# A Minibinder on the Helical Face of an ASCH Domain-Containing Protein

The surface covered by the binder is formed mainly by helices, together with a connecting loop and the tail of the target chain. It mixes aromatic and aliphatic side chains with charged residues and with glycines that leave the backbone accessible. The target is an ASCH domain-containing protein from Actinomycetes, and the binder is a three-helix design of 65 residues.

Target sequence: MLFDRAAIEGLAAGRVTVAFRRWDAPRVRPGSRMRTAAGVVEVTSVDEVATVTDEDARAAGYESAAKMPDRGSGRLYRIGLRVAGPDPRIALRETADLTDDDRAEIGAALWRMDRVAEVPWTGAFLRLIADNEAVRAVELAERVGLARDVFKRRVRRLKELGLTESLEVGYRLSPRGRAFLEGGDV

Starting binder sequence: MSEEEEMKEFAKKVLEYFEKKGDKKKAEIAREIIENGYRPKHSAAYLFWFVEQEYWSYLLEKKKQ

Folding the sequences together gives this model.
């Protein structure tokens, strides 16, 4: 059974403890384990239900039952979930520990971005964001001499590599982005 | 020119710069990129990004003169 990013984040934080699925028959059982970006997720219960309560919808990561997508056909199952612990292989990747291949792949992608630009920018942007967390995008753009929309598009490119995070105001390096910058001692 | 060929040509310029400076470590990182590209021993691609930042800084300063 697969989880989207919002569910993964909720599972990791302990906010999400259930999921709902429509199946013709159960596809998991209590004790089933799945390797996910949140770690090893264990099924604690599987119950057929007629409806989703608002309390259960909130435990699934939704504001209310009315806000939950209800897609597909078949019987509605309430699946209890917990994070049972780190999978040694998955946990290493998800603590932002980069492999040598990850580091090389990121470096090559950053080079591709810089080679087509009039002025190389990826290093300057990553360092700027690292030193100026939660600073407004318009202020950061002024510091690098770019229009705000150009600056934001470039930061989105870095976000797509998993190196930055958007905040309510401004940005910060993700754990992956910080690990990338801190691993290079030449 | 392909992306791989562009990377190799760029790395040759980086290699020449650090050889003239006598920086054997950074020169070797550039040489690895020239010989192997992105694929074998890709840890050099990671280190090369840091090495190229210094070369880019040199080019930008040279332009101001």
């Amino acid at each position: 059974m697969l989880f989207d990013r919002a569910a993964i984040e909720g599972l990791a934080a302990g906010r999400v403890t259930v999921a709902f699925r429509r199946w013709d028959a159960p596809r998991v059982r209590p004790g089933s384990r799945m390797r996910t970006a949140a770690g090893v997720v264990e099924v604690t219960s599987v119950d057929e239900v007629a409806t989703v309560t608002d309390e259960d919808a909130r435990a699934a990561g939704y504001e209310s039952a009315a806000k939950m997508p209800d897609r597909g056909s078949g019987r509605l199952y309430r699946i209890g979930l917990r994070v049972a612990g780190p999978d040694p292989r998955i946990a290493l990747r998800e603590t932002a520990d980069l492999t040598d291949d990850d580091r090389a792949e990121i470096g090559a992608a950053l080079w591709r971005m810089d080679r087509v630009a009039e002025v190389p920018w990826t290093g300057a942007f990553l360092r700027l964001i690292a030193d100026n967390e939660a600073v407004r995008a318009v202020e950061l753009a002024e510091r690098v001499g770019l229009a705000r929309d150009v600056f934001k598009r470039r930061v989105r490119r870095l976000k797509e590599l998993g190196l930055t995070e958007s905040l309510e105001v401004g940005y910060r390096l993700s754990p992956r982005g910080r690990a990338f910058l801190e691993g290079g001692d030449v | 020119m392909s992306e791989e060929e562009e990377m190799k040509e760029f790395a040759k310029k980086v290699l020449e710069y650090f050889e003239k400076k006598g920086d054997k470590k950074k020169a070797e990182i550039a040489r690895e990129i020239i010989e192997n590209g992105y694929r074998p021993k890709h840890s050099a691609a990671y280190l090369f990004w840091f090495v190229e930042q210094e070369y880019w800084s040199y080019l930008l300063e040279k332009k101001k003169q």

All structures and binding effects described here are computed, and none is measured.

Initially, the binder's third helix sets Tyr46, Trp49 and Phe50 around target Phe180, while Trp56 and Leu60 reach target Pro120 and Val119. Its first helix covers target Trp111 and pairs Glu3 and Glu6 with nearby target arginines. Each candidate is made from, and compared with, the incumbent, meaning the best design so far.

## The central site and the binder loop

The first candidate combines binder Met7 to Ile, His42 to Ala and Trp49 to Tyr, and it is predicted to stabilize the complex. On the first helix, Ile7 rests against target Trp111 as methionine does. On the third, Ala42 grazes target Ala104, whereas histidine has no lasting partner. Tyr49 gives up the larger ring's packing with target Leu126 and Leu181, but retains Leu110, Phe180 and a hydrogen bond to Thr122, and adds a bond to the Gly123 backbone. A hydroxyl may suit this partly polar site, although no single mutation can be credited. All three enter the new incumbent, in which binder Lys25 and Lys26 also meet target Val186, and binder Pro40 and Lys41 engage target Glu105.

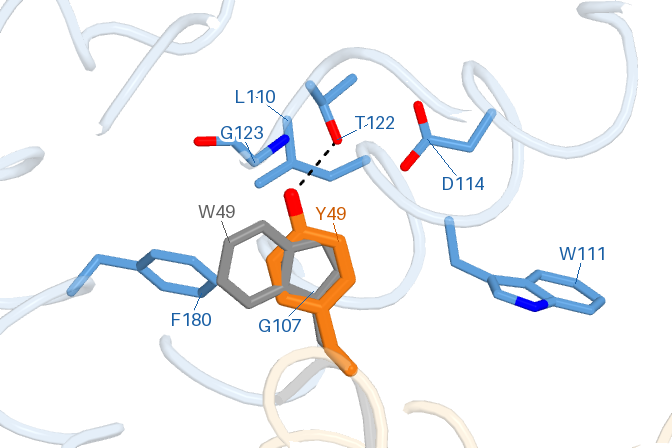
Binder Trp49 to Tyr, with the old side chain gray, the new one orange and target residues, including Leu110, Thr122, Gly123 and Phe180, blue. Throughout, dashed lines are the polar contacts of just the one model drawn; only those that persist from model to model count as bonds in the text.

Mutating Tyr38 to Val in the binder loop scores level with the incumbent, which stays. The ring's contact with target Trp111 disappears, as do the loop's links to target Glu105, while binder Ala42 gains target Asp100. Either the lost contacts contribute little or the gain offsets them.

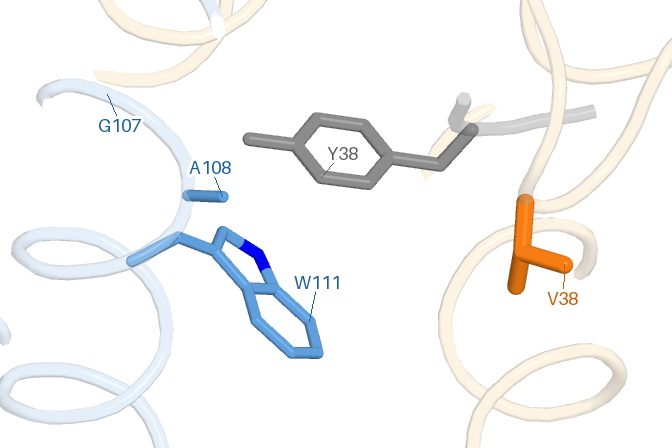
Binder Tyr38 to Val beside target Gly107, Ala108 and Trp111.

## The target's C-terminal helix and tail

Together, Tyr46 to Phe and Phe50 to Leu on the binder's third helix are computed to be strongly unfavorable. In the incumbent, Tyr46 lies against target Arg103, Ala104, Phe180, Gly183 and Gly184 and hydrogen bonds to the backbone of Phe180 and Gly184. Binder Phe50 covers target Phe180, Leu181 and Gly184. The candidate cannot be placed reliably, so its contacts are unknown. The missing hydroxyl, the missing ring or both could be responsible.

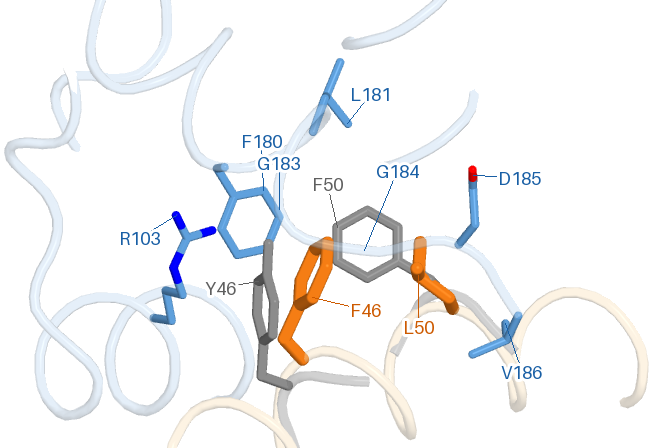
Binder Tyr46 to Phe and Phe50 to Leu, with target Arg103, Phe180, Leu181 and Gly184.

Ile29 to Val, on the binder's second helix, is computed to be neutral and is not retained. The shorter side chain only brushes target Val186, which loses binder Lys25 as a neighbor but gains binder Val51. This terminal residue seems to accept nonpolar cover from several directions.

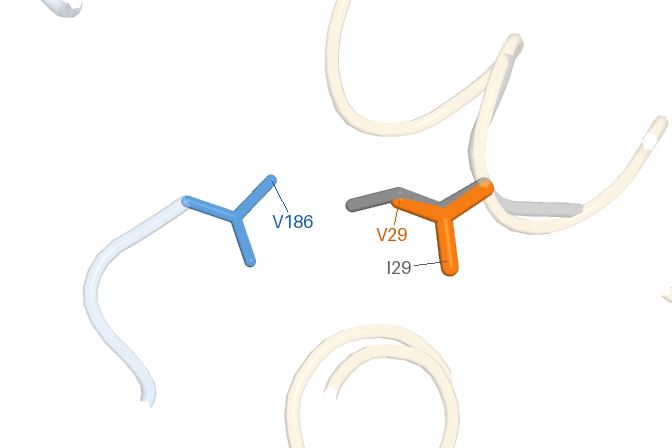
Binder Ile29 to Val near target Val186, with the old binder superimposed on the new pose.

A candidate with Lys41 to Ile in the binder loop and Tyr46 to Trp scores far below the incumbent. It yields no dependable binding geometry. Isoleucine cannot form lysine's salt bridge with target Glu105, but both neutral candidates also lack that bridge. Suspicion therefore falls on binder position 46, where a bulky indole may fail to reproduce tyrosine's fit against the target backbone, though the pairing prevents a firm assignment.

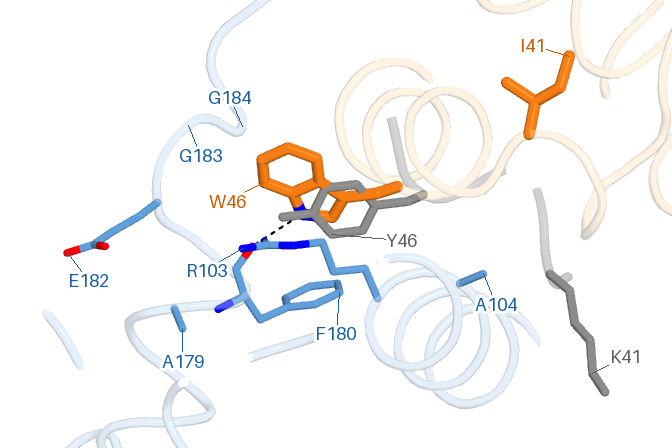
Binder Tyr46 to Trp and Lys41 to Ile, with target Arg103, Ala104, Phe180 and Gly183.

On its own, binder Tyr46 to Gln is predicted to destabilize the complex. Glutamine preserves the hydrogen bond to the target Phe180 backbone and adds one to target Arg103, but no longer reaches Ala104 or Gly184. A flexible polar side chain apparently replaces only part of what tyrosine provides, namely a flat packing surface with a hydrogen-bonding tip. Tyr46 stays.

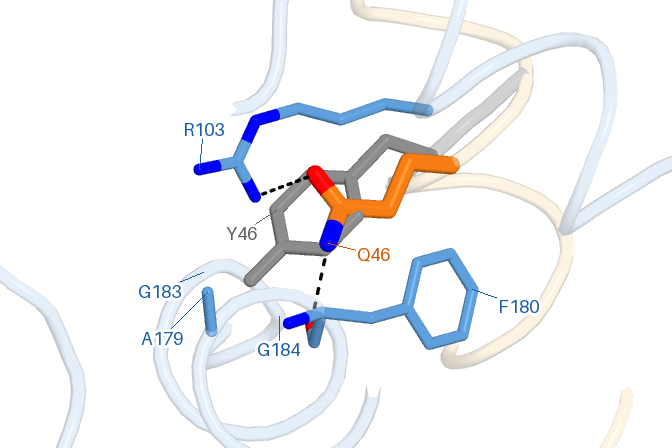
Binder Tyr46 to Gln among target Arg103, Phe180, Gly183 and Gly184, with the old binder overlaid on the new pose.

## Around target Gly123 and the flanking valines

Gln53 to Met with Leu60 to Asp, both on the binder's third helix, is computed to be unfavorable. Methionine settles against target Gly123, which glutamine merely skims, but aspartate abandons leucine's contact with target Val119. Putting a charge beside a hydrophobic partner is a plausible cost, although the two mutations are not separated.

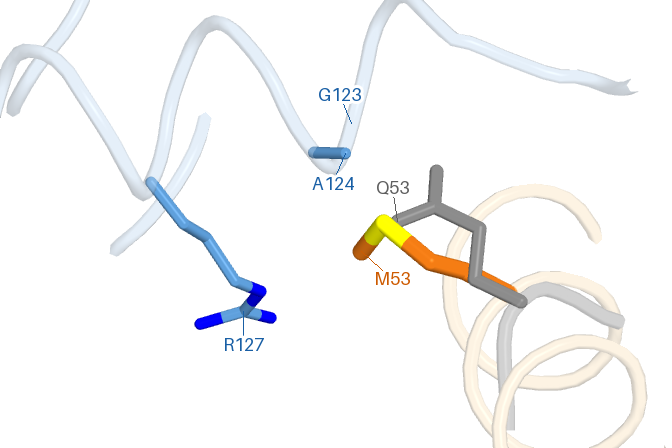
Binder Gln53 to Met near target Gly123, Ala124 and Arg127.

With binder Tyr49 to Phe, the design scores below the incumbent. The ring still lies against target Leu110 and Phe180 and also contacts Gly123, but the hydrogen bonds to target Thr122 and the Gly123 backbone are gone. Since the mutation removes only the hydroxyl, those bonds probably contribute to the predicted stability.

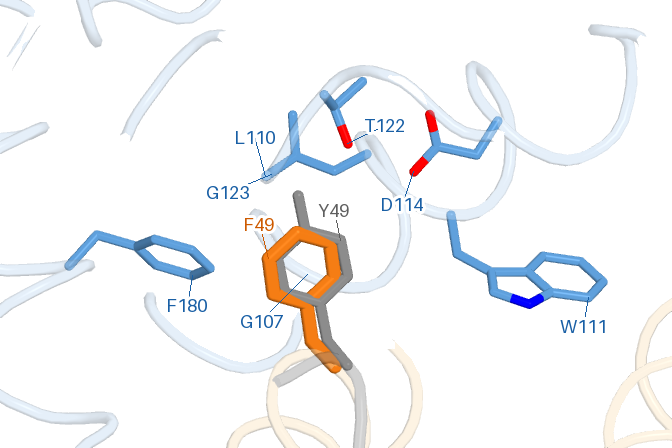
Binder Tyr49 to Phe, surrounded by target Leu110, Thr122, Gly123 and Phe180.

Changing the same binder residue, Tyr49, to Val is predicted to destabilize the complex severely, and no trustworthy pose emerges. Short, branched valine has neither tyrosine's hydroxyl nor its reach toward target Leu110 and Phe180. The larger penalty relative to phenylalanine suggests that the ring matters in its own right.

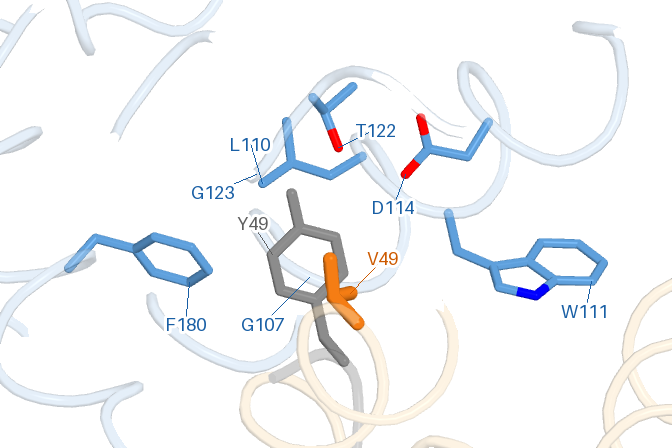
Binder Tyr49 to Val, shown with target Leu110, Trp111, Thr122 and Phe180.

Pairing Lys25 to Trp on the binder's second helix with Leu60 to Ile on its third is computed to be unfavorable. Tryptophan contacts target Val186 just as lysine does, gaining no new partner for its bulk. Isoleucine, which branches nearer the backbone than leucine, scarcely reaches target Val119. That looser fit may explain the result, but a cost from Trp25 cannot be excluded. The incumbent remains the first candidate.

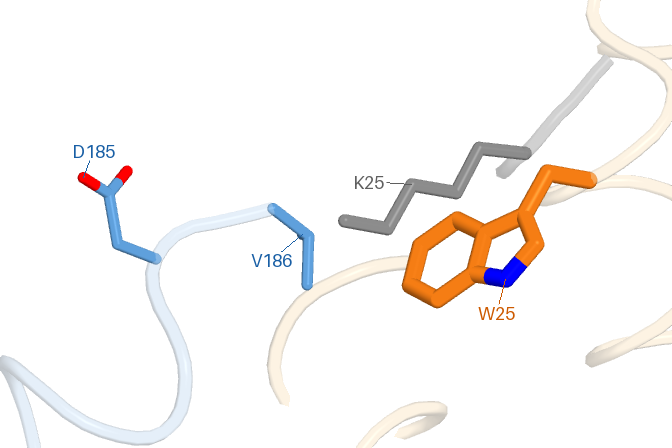
Binder Lys25 to Trp next to target Asp185 and Val186.

## Target Trp111 and the neighboring loops

Tyr38 to Phe in the binder loop, combined with Glu52 to Ser on the third helix, scores far above the incumbent. Phe38 leaves target Trp111 and lightly touches target Arg112. Ser52 hydrogen bonds to Trp111, which glutamate only grazes. Elsewhere, binder Phe10 and Glu3 regain their packing with target Trp111 and Arg112, respectively, and binder Ala42 meets target Asp100, while the links to target Glu105 lapse. Glu52 lies near target Asp114 in the starting design, so a small neutral residue may also relieve charge repulsion. Neither mutation is tested alone, and both are carried forward.

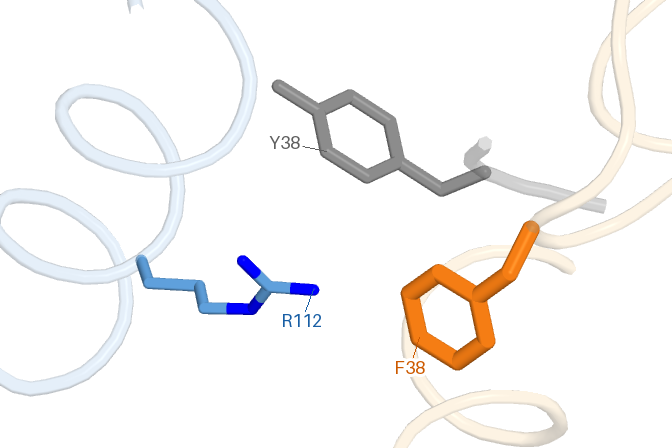
Binder Tyr38 to Phe near target Arg112, with the old binder superimposed on the new pose.

Pro40 to Ala, also in the binder loop, is computed to be favorable and joins the incumbent. Neither residue holds a persistent contact with the target here, so contacts do not explain the gain. Releasing proline's backbone constraint might let the loop settle differently.

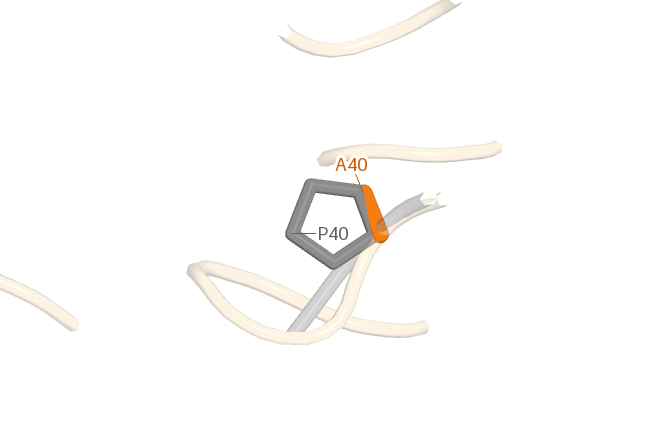
Binder Pro40 to Ala, with no target residue near enough to be drawn.

Phe10 to Ala on the binder's first helix and Leu60 to Ile on its third are together predicted to destabilize the complex. Close packing dwindles to a glancing touch at both sites, target Trp111 for position 10 and target Val119 for position 60. Either loss of hydrophobic cover could matter. Every candidate replacing Leu60 fares worse, though always with another mutation present.

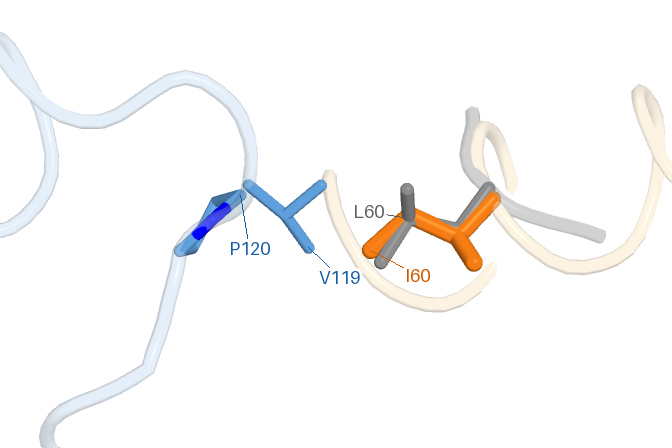
Binder Leu60 to Ile beside target Val119 and Pro120.

The combination of binder Lys41 to Ser and Trp56 to Phe scores below the incumbent. Loop position 41 has no stable target partner before or after. On the third helix, Trp56 spans target Trp111, Asp114, Arg115 and Pro120, whereas phenylalanine retains only Pro120. Binder Leu47 also loses target Gly184. The smaller ring's reduced coverage is the likelier cause.

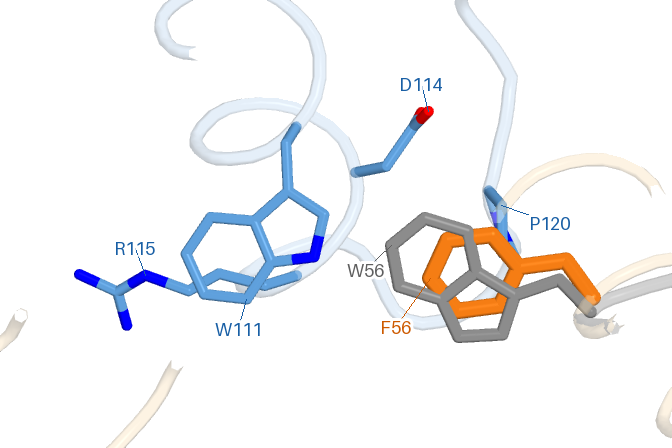
Binder Trp56 to Phe among target Trp111, Asp114, Arg115 and Pro120.

Binder Lys41 to Ser and Trp56 to Phe, now joined by Ser57 to Ala, are also computed to be unfavorable. Positions 41 and 57, the latter on the third helix, lack sustained target contacts in either form. Phe56 reaches target Asp114 and Pro120 but still misses Trp111 and Arg115, and binder Tyr49 loses its contact with Trp111. Alanine's preference for helices apparently does not compensate, and the incumbent stands.

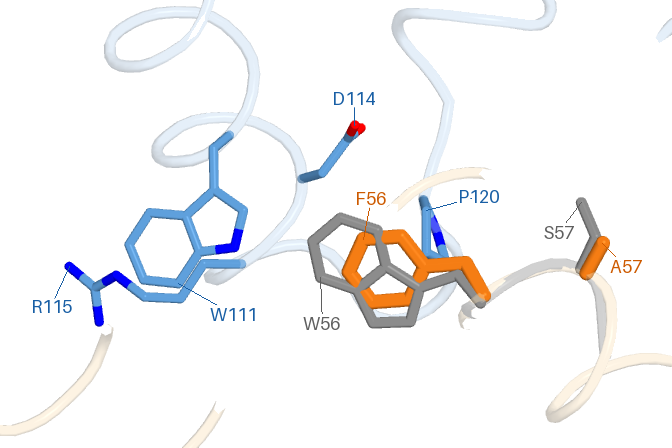
Binder Trp56 to Phe and Ser57 to Ala, with target Trp111, Asp114, Arg115 and Pro120.

## The interface as a whole

The best design carries Met7 to Ile, Tyr38 to Phe, Pro40 to Ala, His42 to Ala, Trp49 to Tyr and Glu52 to Ser. It scores far above the starting binder, and its interface is predicted with confidence.

Final binder sequence: MSEEEEIKEFAKKVLEYFEKKGDKKKAEIAREIIENGFRAKASAAYLFYFVSQEYWSYLLEKKKQ

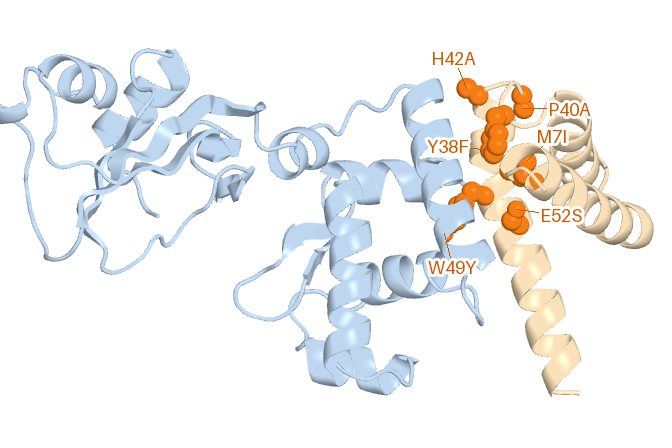
The whole final complex, with the target pale blue, the binder pale orange and side chains that differ from the start as orange spheres.

The predictions favor an interface carried by the binder's third helix. The clearest evidence supports tyrosine at both 46 and 49, where the rings pack against target Phe180 and the hydroxyls can bond to accessible backbone and polar side chains. Combined mutations suggest keeping binder Phe50 against target Phe180 and Leu181, the broad Trp56 between target Trp111 and Pro120, and Leu60 on target Val119.

Around this core, the favored binder has a small neutral hydrogen-bonding residue at 52, alanine rather than proline at 40, and hydrophobic residues at 7 and 10 over target Trp111. It retains Glu3 and Glu6 opposite the target arginines, although these are never varied. Binder positions 29 and 38 tolerate valine, and the salt bridge to target Glu105 appears dispensable. The predictions argue against replacing either key tyrosine and, less certainly, against shrinking the rings at 10, 50 and 56, placing an acid at 52, or using aspartate or isoleucine at 60.